Shaping a nanobody against a DUF5615 protein

A leucine on a helix of the target, a DUF5615 domain-containing protein from Chromatiales, stands amid the polar and charged residues of the site this nanobody covers. The structures described here are computed, and so is every verdict on binding; nothing is measured.

Target sequence: MKVLCDVHMPYRLVNQRRERGVDATHVNRILDGSETKDSEVAAFADANAMVLISKDRDFRDSHFLSGTPARLLRVTLGNLSNTALLALFEEHWDALACALAESPRYVELDSGGVIVFETTAHRTSW

Starting nanobody: QVQLQESGGGVVGPGGSLRLACAFSGRTDGIENVAWFRQTPGEERDFVAAISLRDGRASYGDFVEGRFTITRDNAKNTVNLQMNFLKPEDTADYYCAAAVLDEDGDIDIYWGQGTQVTVSS

Modelled complex:
Amino acid sequence: MKVLCDVHMPYRLVNQRRERGVDATHVNRILDGSETKDSEVAAFADANAMVLISKDRDFRDSHFLSGTPARLLRVTLGNLSNTALLALFEEHWDALACALAESPRYVELDSGGVIVFETTAHRTSW
Amino acid sequence: QVQLQESGGGVVGPGGSLRLACAFSGRTDGIENVAWFRQTPGEERDFVAAISLRDGRASYGDFVEGRFTITRDNAKNTVNLQMNFLKPEDTADYYCAAAVLDEDGDIDIYWGQGTQVTVSS
């Protein structure tokens, strides 16, 4: 599984996931780094079959509205220490990876664990 | 520039129905997708439904449970949300949003001002 951490995610998370064999990249190492537009970050993630990891509600809105990023993990925790954040990722990674193996997929991680959001595709009447 | 205007909100009893409309104006030829979101004060907005203006494929939030239907009318530049079997928990401000493909290939999102739906006994 390949992951892209947006600007608000700590490098410590990228390093932790790499130590566990995850193909993890931080947005600062692509395109225009921290100045990369949200739309470009999402498009880069999708073009490279990456799960985007972010705290940003705007990525959730675009996931549902336009289908990009196709695979999104949103961290909905407030001002959590990096140590606590890394502990949550360590604890829940297997569940996160399982849920995000499918595309499209939106998943939230909070202090209570992993929340998978399902949508129901429905053909419109002709 | 794209402008979005919602209409059709109101007050209805449990089990009732409402039909929301989202009208687009301005430069509407770049609109790819339209969605409805809803928001309760103090909470994040929730995804309700989305539709592609290109092929008419629709998707719904899990809580909809078959009660809502999103449809498009490309000739009138509108998207409608038919809401049936309304419950008190459906009470919210309902917002339409449009994803617009710009000249650089980027997607911009435009939001309406919202329309209130109140389901009360």

Numbering runs sequentially along each chain, not by an antibody scheme. The leucine is target L65, met by binder N33 in CDR1 and A99 and I109 in CDR3. The binder's framework also takes part: F47 lies against target F64, while E44 and R45 form salt bridges. Each mutant is made from, and compared with, the best design so far, called the template.

The first mutant is A35Y+I109M. In CDR1, A35 grazes target L65, while I109 rests on target S62 and L65. Predicted affinity decreases sharply, and the template stays. No reliable bound arrangement emerges. Crowding around the leucine is plausible, but either change could be responsible.

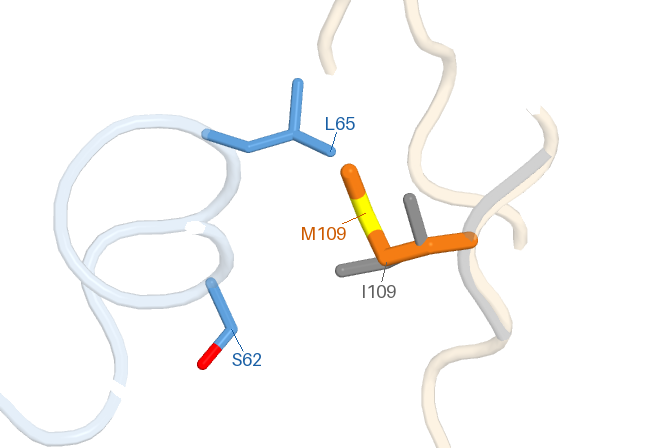
I109M is overlaid on the template's pose beside target S62 and L65, with the old side chain gray, the new one orange and target residues blue. In every panel, a dashed line is a polar contact in that particular model; the text follows the consensus of the predictions, so the two can differ.

D106E+I109V lengthens the CDR3 aspartate that forms a salt bridge with target K37 and shortens the isoleucine on target S62 and L65. This mutant is a far poorer predicted binder and is dropped. Although both changes are conservative, the complex cannot be modelled with confidence, leaving the cause unclear.

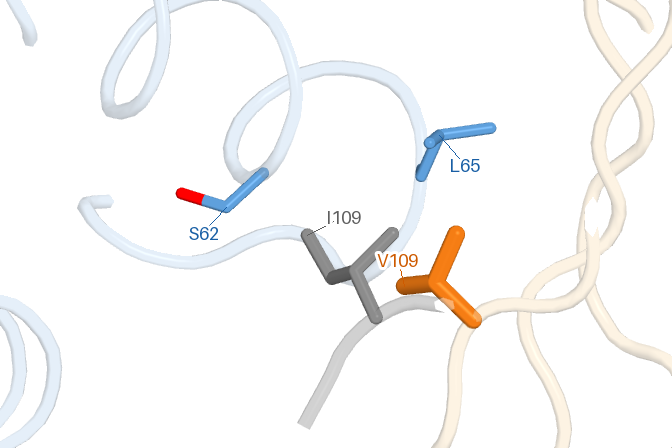
I109V is shown with target S62 and L65.

A35S+I107F adds a hydroxyl near target L65 and puts a ring in place of the CDR3 isoleucine that contacts target S66. The pair is predicted to be severely damaging and is discarded. The binder's placement becomes uncertain, perhaps through polarity beside the leucine or excess bulk at position 107.

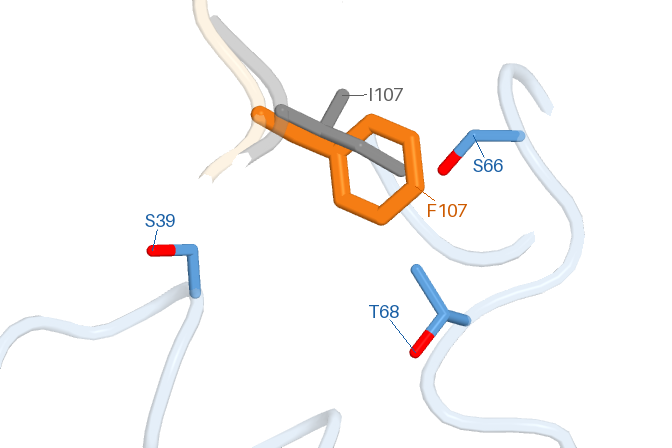
I107F is overlaid on the template's pose near target S39, S66 and T68.

N33W+A97V enlarges two neighbors of target L65: N33 lies against it, and A97 in CDR3 just reaches it. The mutant is far inferior by the score, so the starting template remains. There is no trustworthy structure to inspect, though the space around the leucine may be too tight.

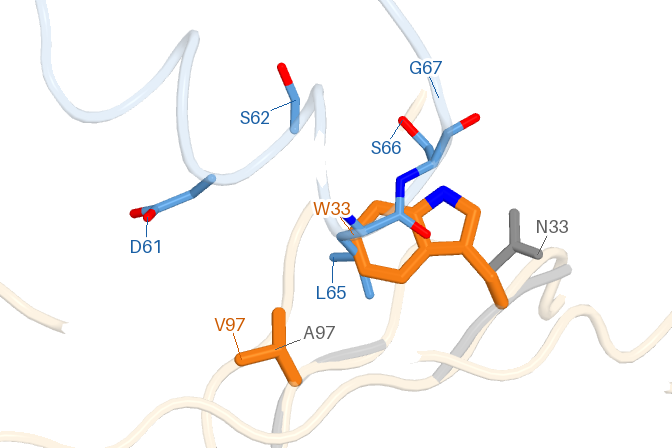
N33W+A97V is overlaid on the template's pose near target D61, S62, L65, S66 and G67.

D104K+D106H replaces two CDR3 acids. D104 has no lasting target contact, whereas D106 pairs with target K37. Predicted affinity increases, and this mutant becomes the template. K104 still has no steady partner, but H106 now leans on target E40. Removing negative charge near that glutamate may help, as may the ring, though the two changes cannot be credited separately.

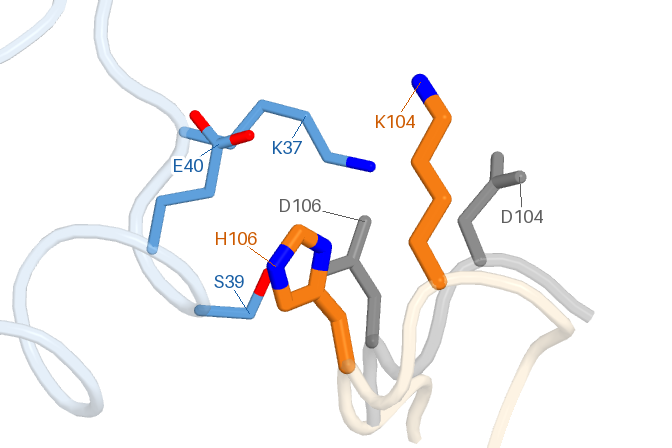
D104K+D106H is shown with target K37, S39 and E40.

S59E+H106D alters a CDR2 serine that skims target T120 and A121, and returns the histidine on target E40 to aspartate. The result is expected to be a weaker binder and is not kept. E59 only brushes target T119 through A121, and D106 holds no steady contact. Lost packing on the glutamate or the added negative charge could explain the decline.

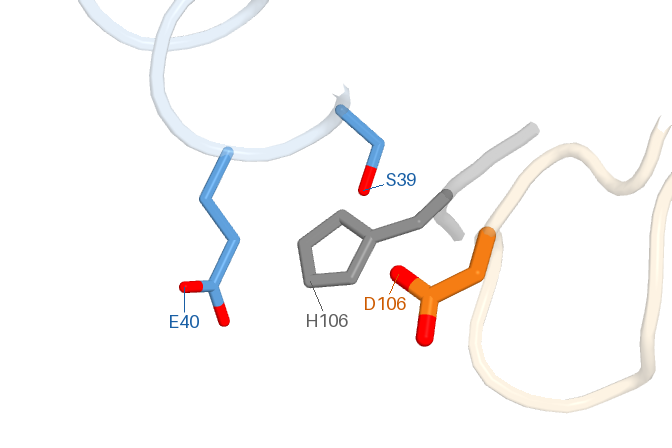
H106D is shown with target S39 and E40.

H106K changes only the histidine against target E40. It is a poorer predicted binder, so histidine stays. The lysine contacts E40 and forms a salt bridge with it, but also approaches the positive target K37. Repulsion and loss of the ring may outweigh the new ion pair, a reason to check a charge against all its neighbors.

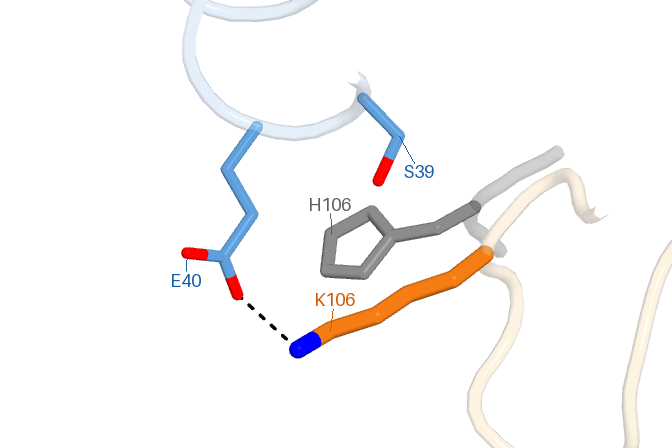
H106K is shown with target S39 and E40.

H106F offers target E40 a larger, nonpolar ring in place of the histidine. The change is predicted to be advantageous and joins K104 in the template. F106 lies across both E40 and A43 of the target, suggesting that broader packing on this helix is useful. The binder also shifts, and its framework Y60 gives up a backbone hydrogen bond to target T120 and contact with target H122.

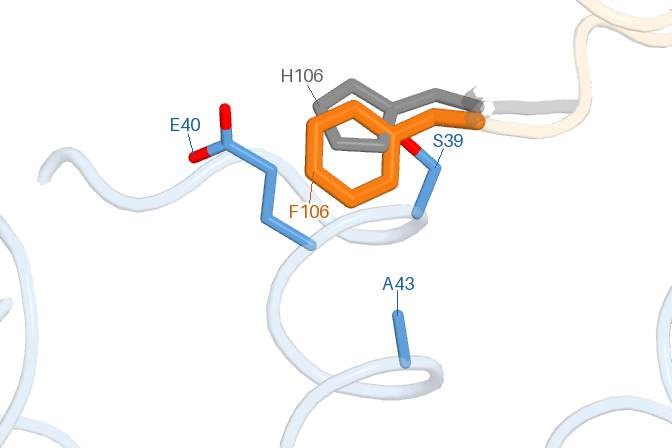
H106F is shown with target S39, E40 and A43.

Next is N33D+D102N. In the current template, N33 touches target L65 and hydrogen-bonds to its backbone, while D102 in CDR3 has no stable partner. Predicted affinity is essentially unchanged, and the template is retained. D33 contacts target L65, S66 and H122, with a hydrogen bond to H122 and a salt bridge to target R123; binder S59 also meets H122. These gains may merely offset the lost backbone bond.

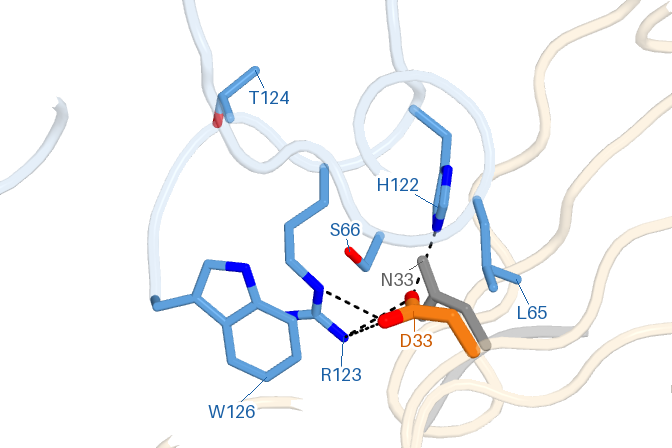
N33D is shown with target L65, S66, H122, R123, T124 and W126.

A58T+F106H changes a CDR2 alanine in faint contact with target H122, along with the ring on target E40 and A43. The mutant is inferior by the score and is set aside. T58 hydrogen-bonds to the backbone of H122, but H106 reaches only E40, and binder R57 comes near the like-charged target R123. The result fits the earlier preference for phenylalanine, although A58T may contribute.

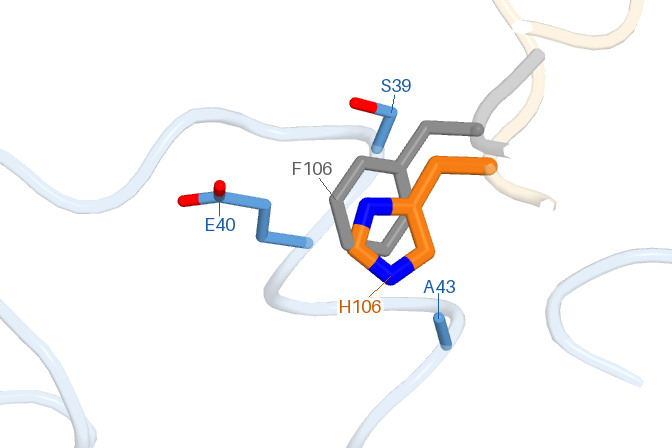
F106H is shown with target S39, E40 and A43.

A35S+F106G alters the alanine now seated against target L65 and removes the side chain covering target E40 and A43. This is expected to be a much weaker binder and is rejected. No dependable complex is obtained. Losing the ring is a likely cost, but A35S has now appeared in two steep declines and is also suspect.

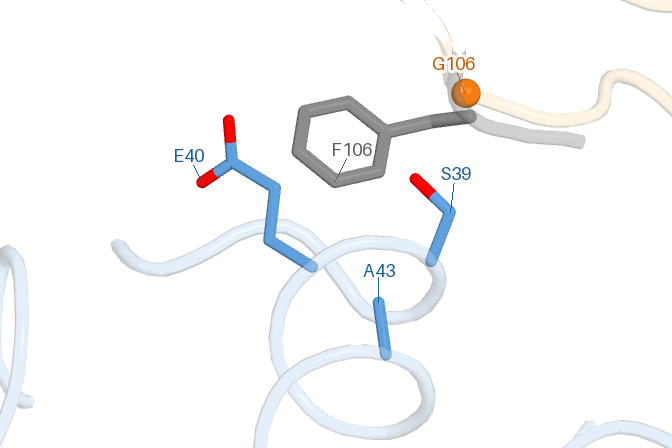
F106G is overlaid on the template's pose near target S39, E40 and A43.

R57L replaces a binder CDR2 arginine that only grazes target H122. It is predicted to be tolerated, without a gain, so the template stands. L57 makes no persistent contact, which suggests that this position is peripheral.

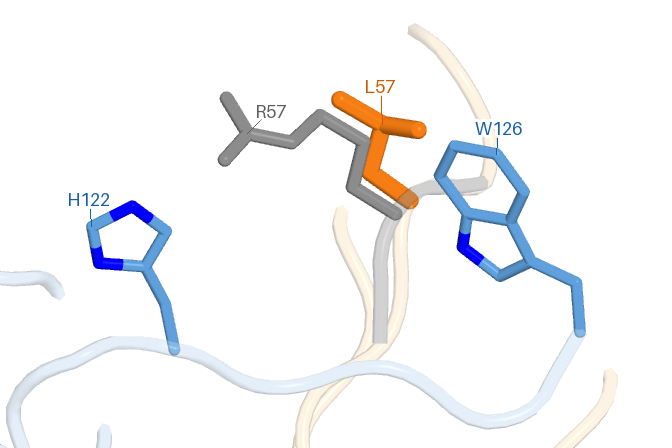
Binder R57L is shown with target H122 and W126.

F106Y adds a hydroxyl to the ring on target E40 and A43. The two designs are comparable by the score, and phenylalanine is kept. Y106 preserves both contacts and also reaches target S39, so the shared ring probably supplies the useful packing.

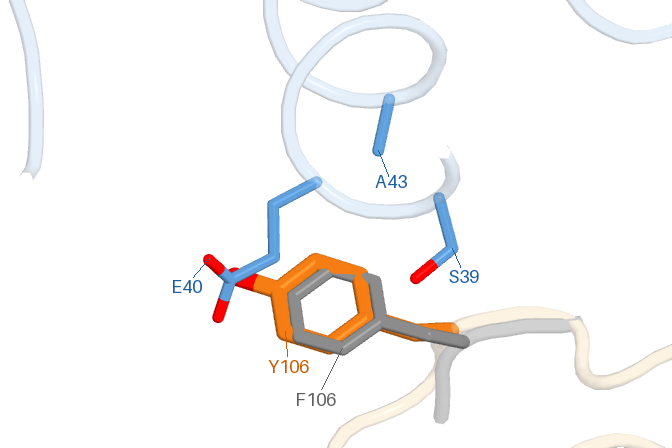
F106Y is shown with target S39, E40 and A43.

I109T puts a smaller, polar residue where isoleucine meets target S62 and L65. Predicted affinity holds about level, and the change is not adopted. T109 keeps only the L65 contact, while binder D108 gains a salt bridge to target K37, which may compensate.

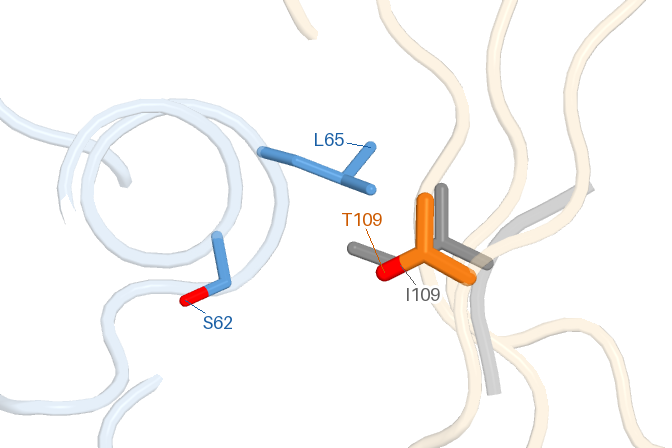
I109T is shown with target S62 and L65.

A99I+I107V enlarges the alanine against target L65 and trims an isoleucine now in light contact with target S39, S66 and T68. The combination is predicted to be highly damaging and is dropped. The binder cannot be placed reliably. Crowding of the leucine is again a reasonable guess, but I107V may share the responsibility.

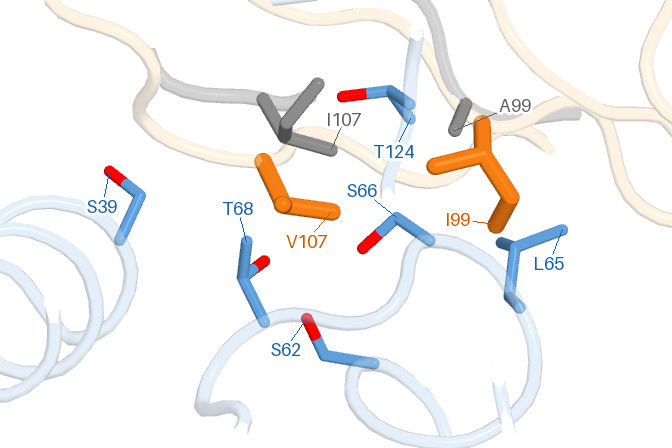
A99I+I107V is overlaid on the template's pose near target S39, S62, L65, S66, T68 and T124.

N33T+A58L replaces the asparagine bonded to the backbone of target L65 and the alanine at the edge of target H122. Predicted affinity decreases greatly, and the template is unchanged. T33 touches L65 without the hydrogen bond, while L58 contacts target H122 and T124 and pairs backbones with H122. The binder shifts, bringing its Y60, A97 and D108 into contact with target T120, L65 and K37, respectively. The lost bond may matter, but the contacts do not explain so large a fall.

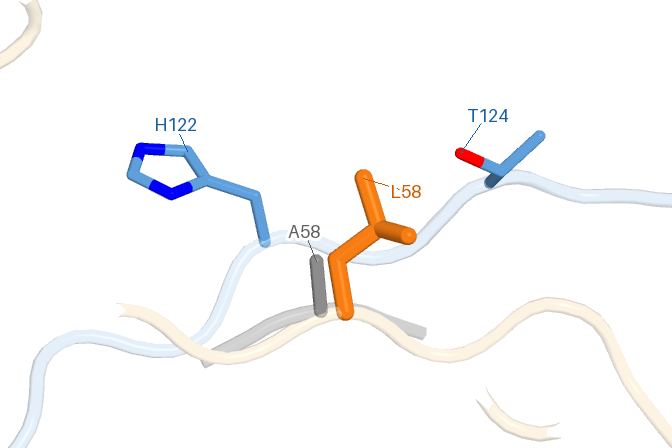
A58L is shown with target H122 and T124.

The best design overall carries D104K+D106F relative to the start. It is a far better predicted binder than the starting nanobody, with an interface modelled at moderate confidence.

Final nanobody: QVQLQESGGGVVGPGGSLRLACAFSGRTDGIENVAWFRQTPGEERDFVAAISLRDGRASYGDFVEGRFTITRDNAKNTVNLQMNFLKPEDTADYYCAAAVLDEKGFIDIYWGQGTQVTVSS

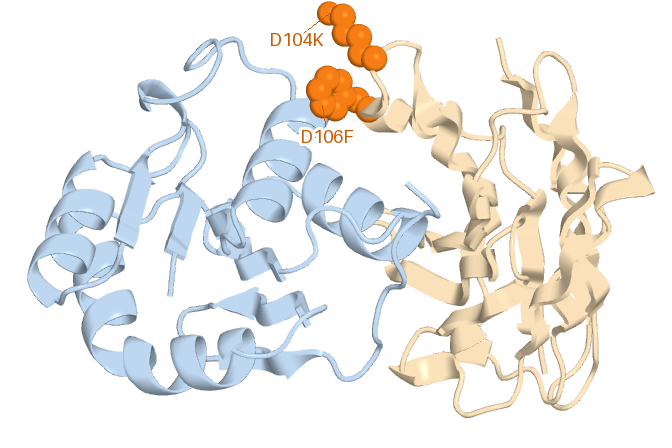
The whole final complex shows the target in pale blue and the binder in pale orange, with the changed side chains K104 and F106 as orange spheres.

The predictions favor an aromatic ring at binder position 106, phenylalanine or tyrosine, spread over target E40 and A43. Histidine does less well, and lysine worse still despite its salt bridge. K104 is carried along, but its own contribution is unknown.

Around target L65, they favor keeping binder A35, A97 and A99 small, with N33 bonding to the leucine's backbone and isoleucine or threonine at 109. The framework, largely untested, supplies much of the remaining modelled interface. Binder F37 and W111 cover target D61, and binder F47 covers target F64. Binder E44, R45 and D46 pair with target R74, D61 and R60, respectively.

The predictions argue against extra bulk at binder positions 35, 97 and 99, serine at 35, replacement of I107, and an acid or glycine at 106, although all these warnings come from paired changes. Added contacts around target H122 bring no net predicted gain in the mutants that make them. What fares best is an undisturbed fit around the leucine, together with an uncharged ring on the helix bearing target E40 and A43.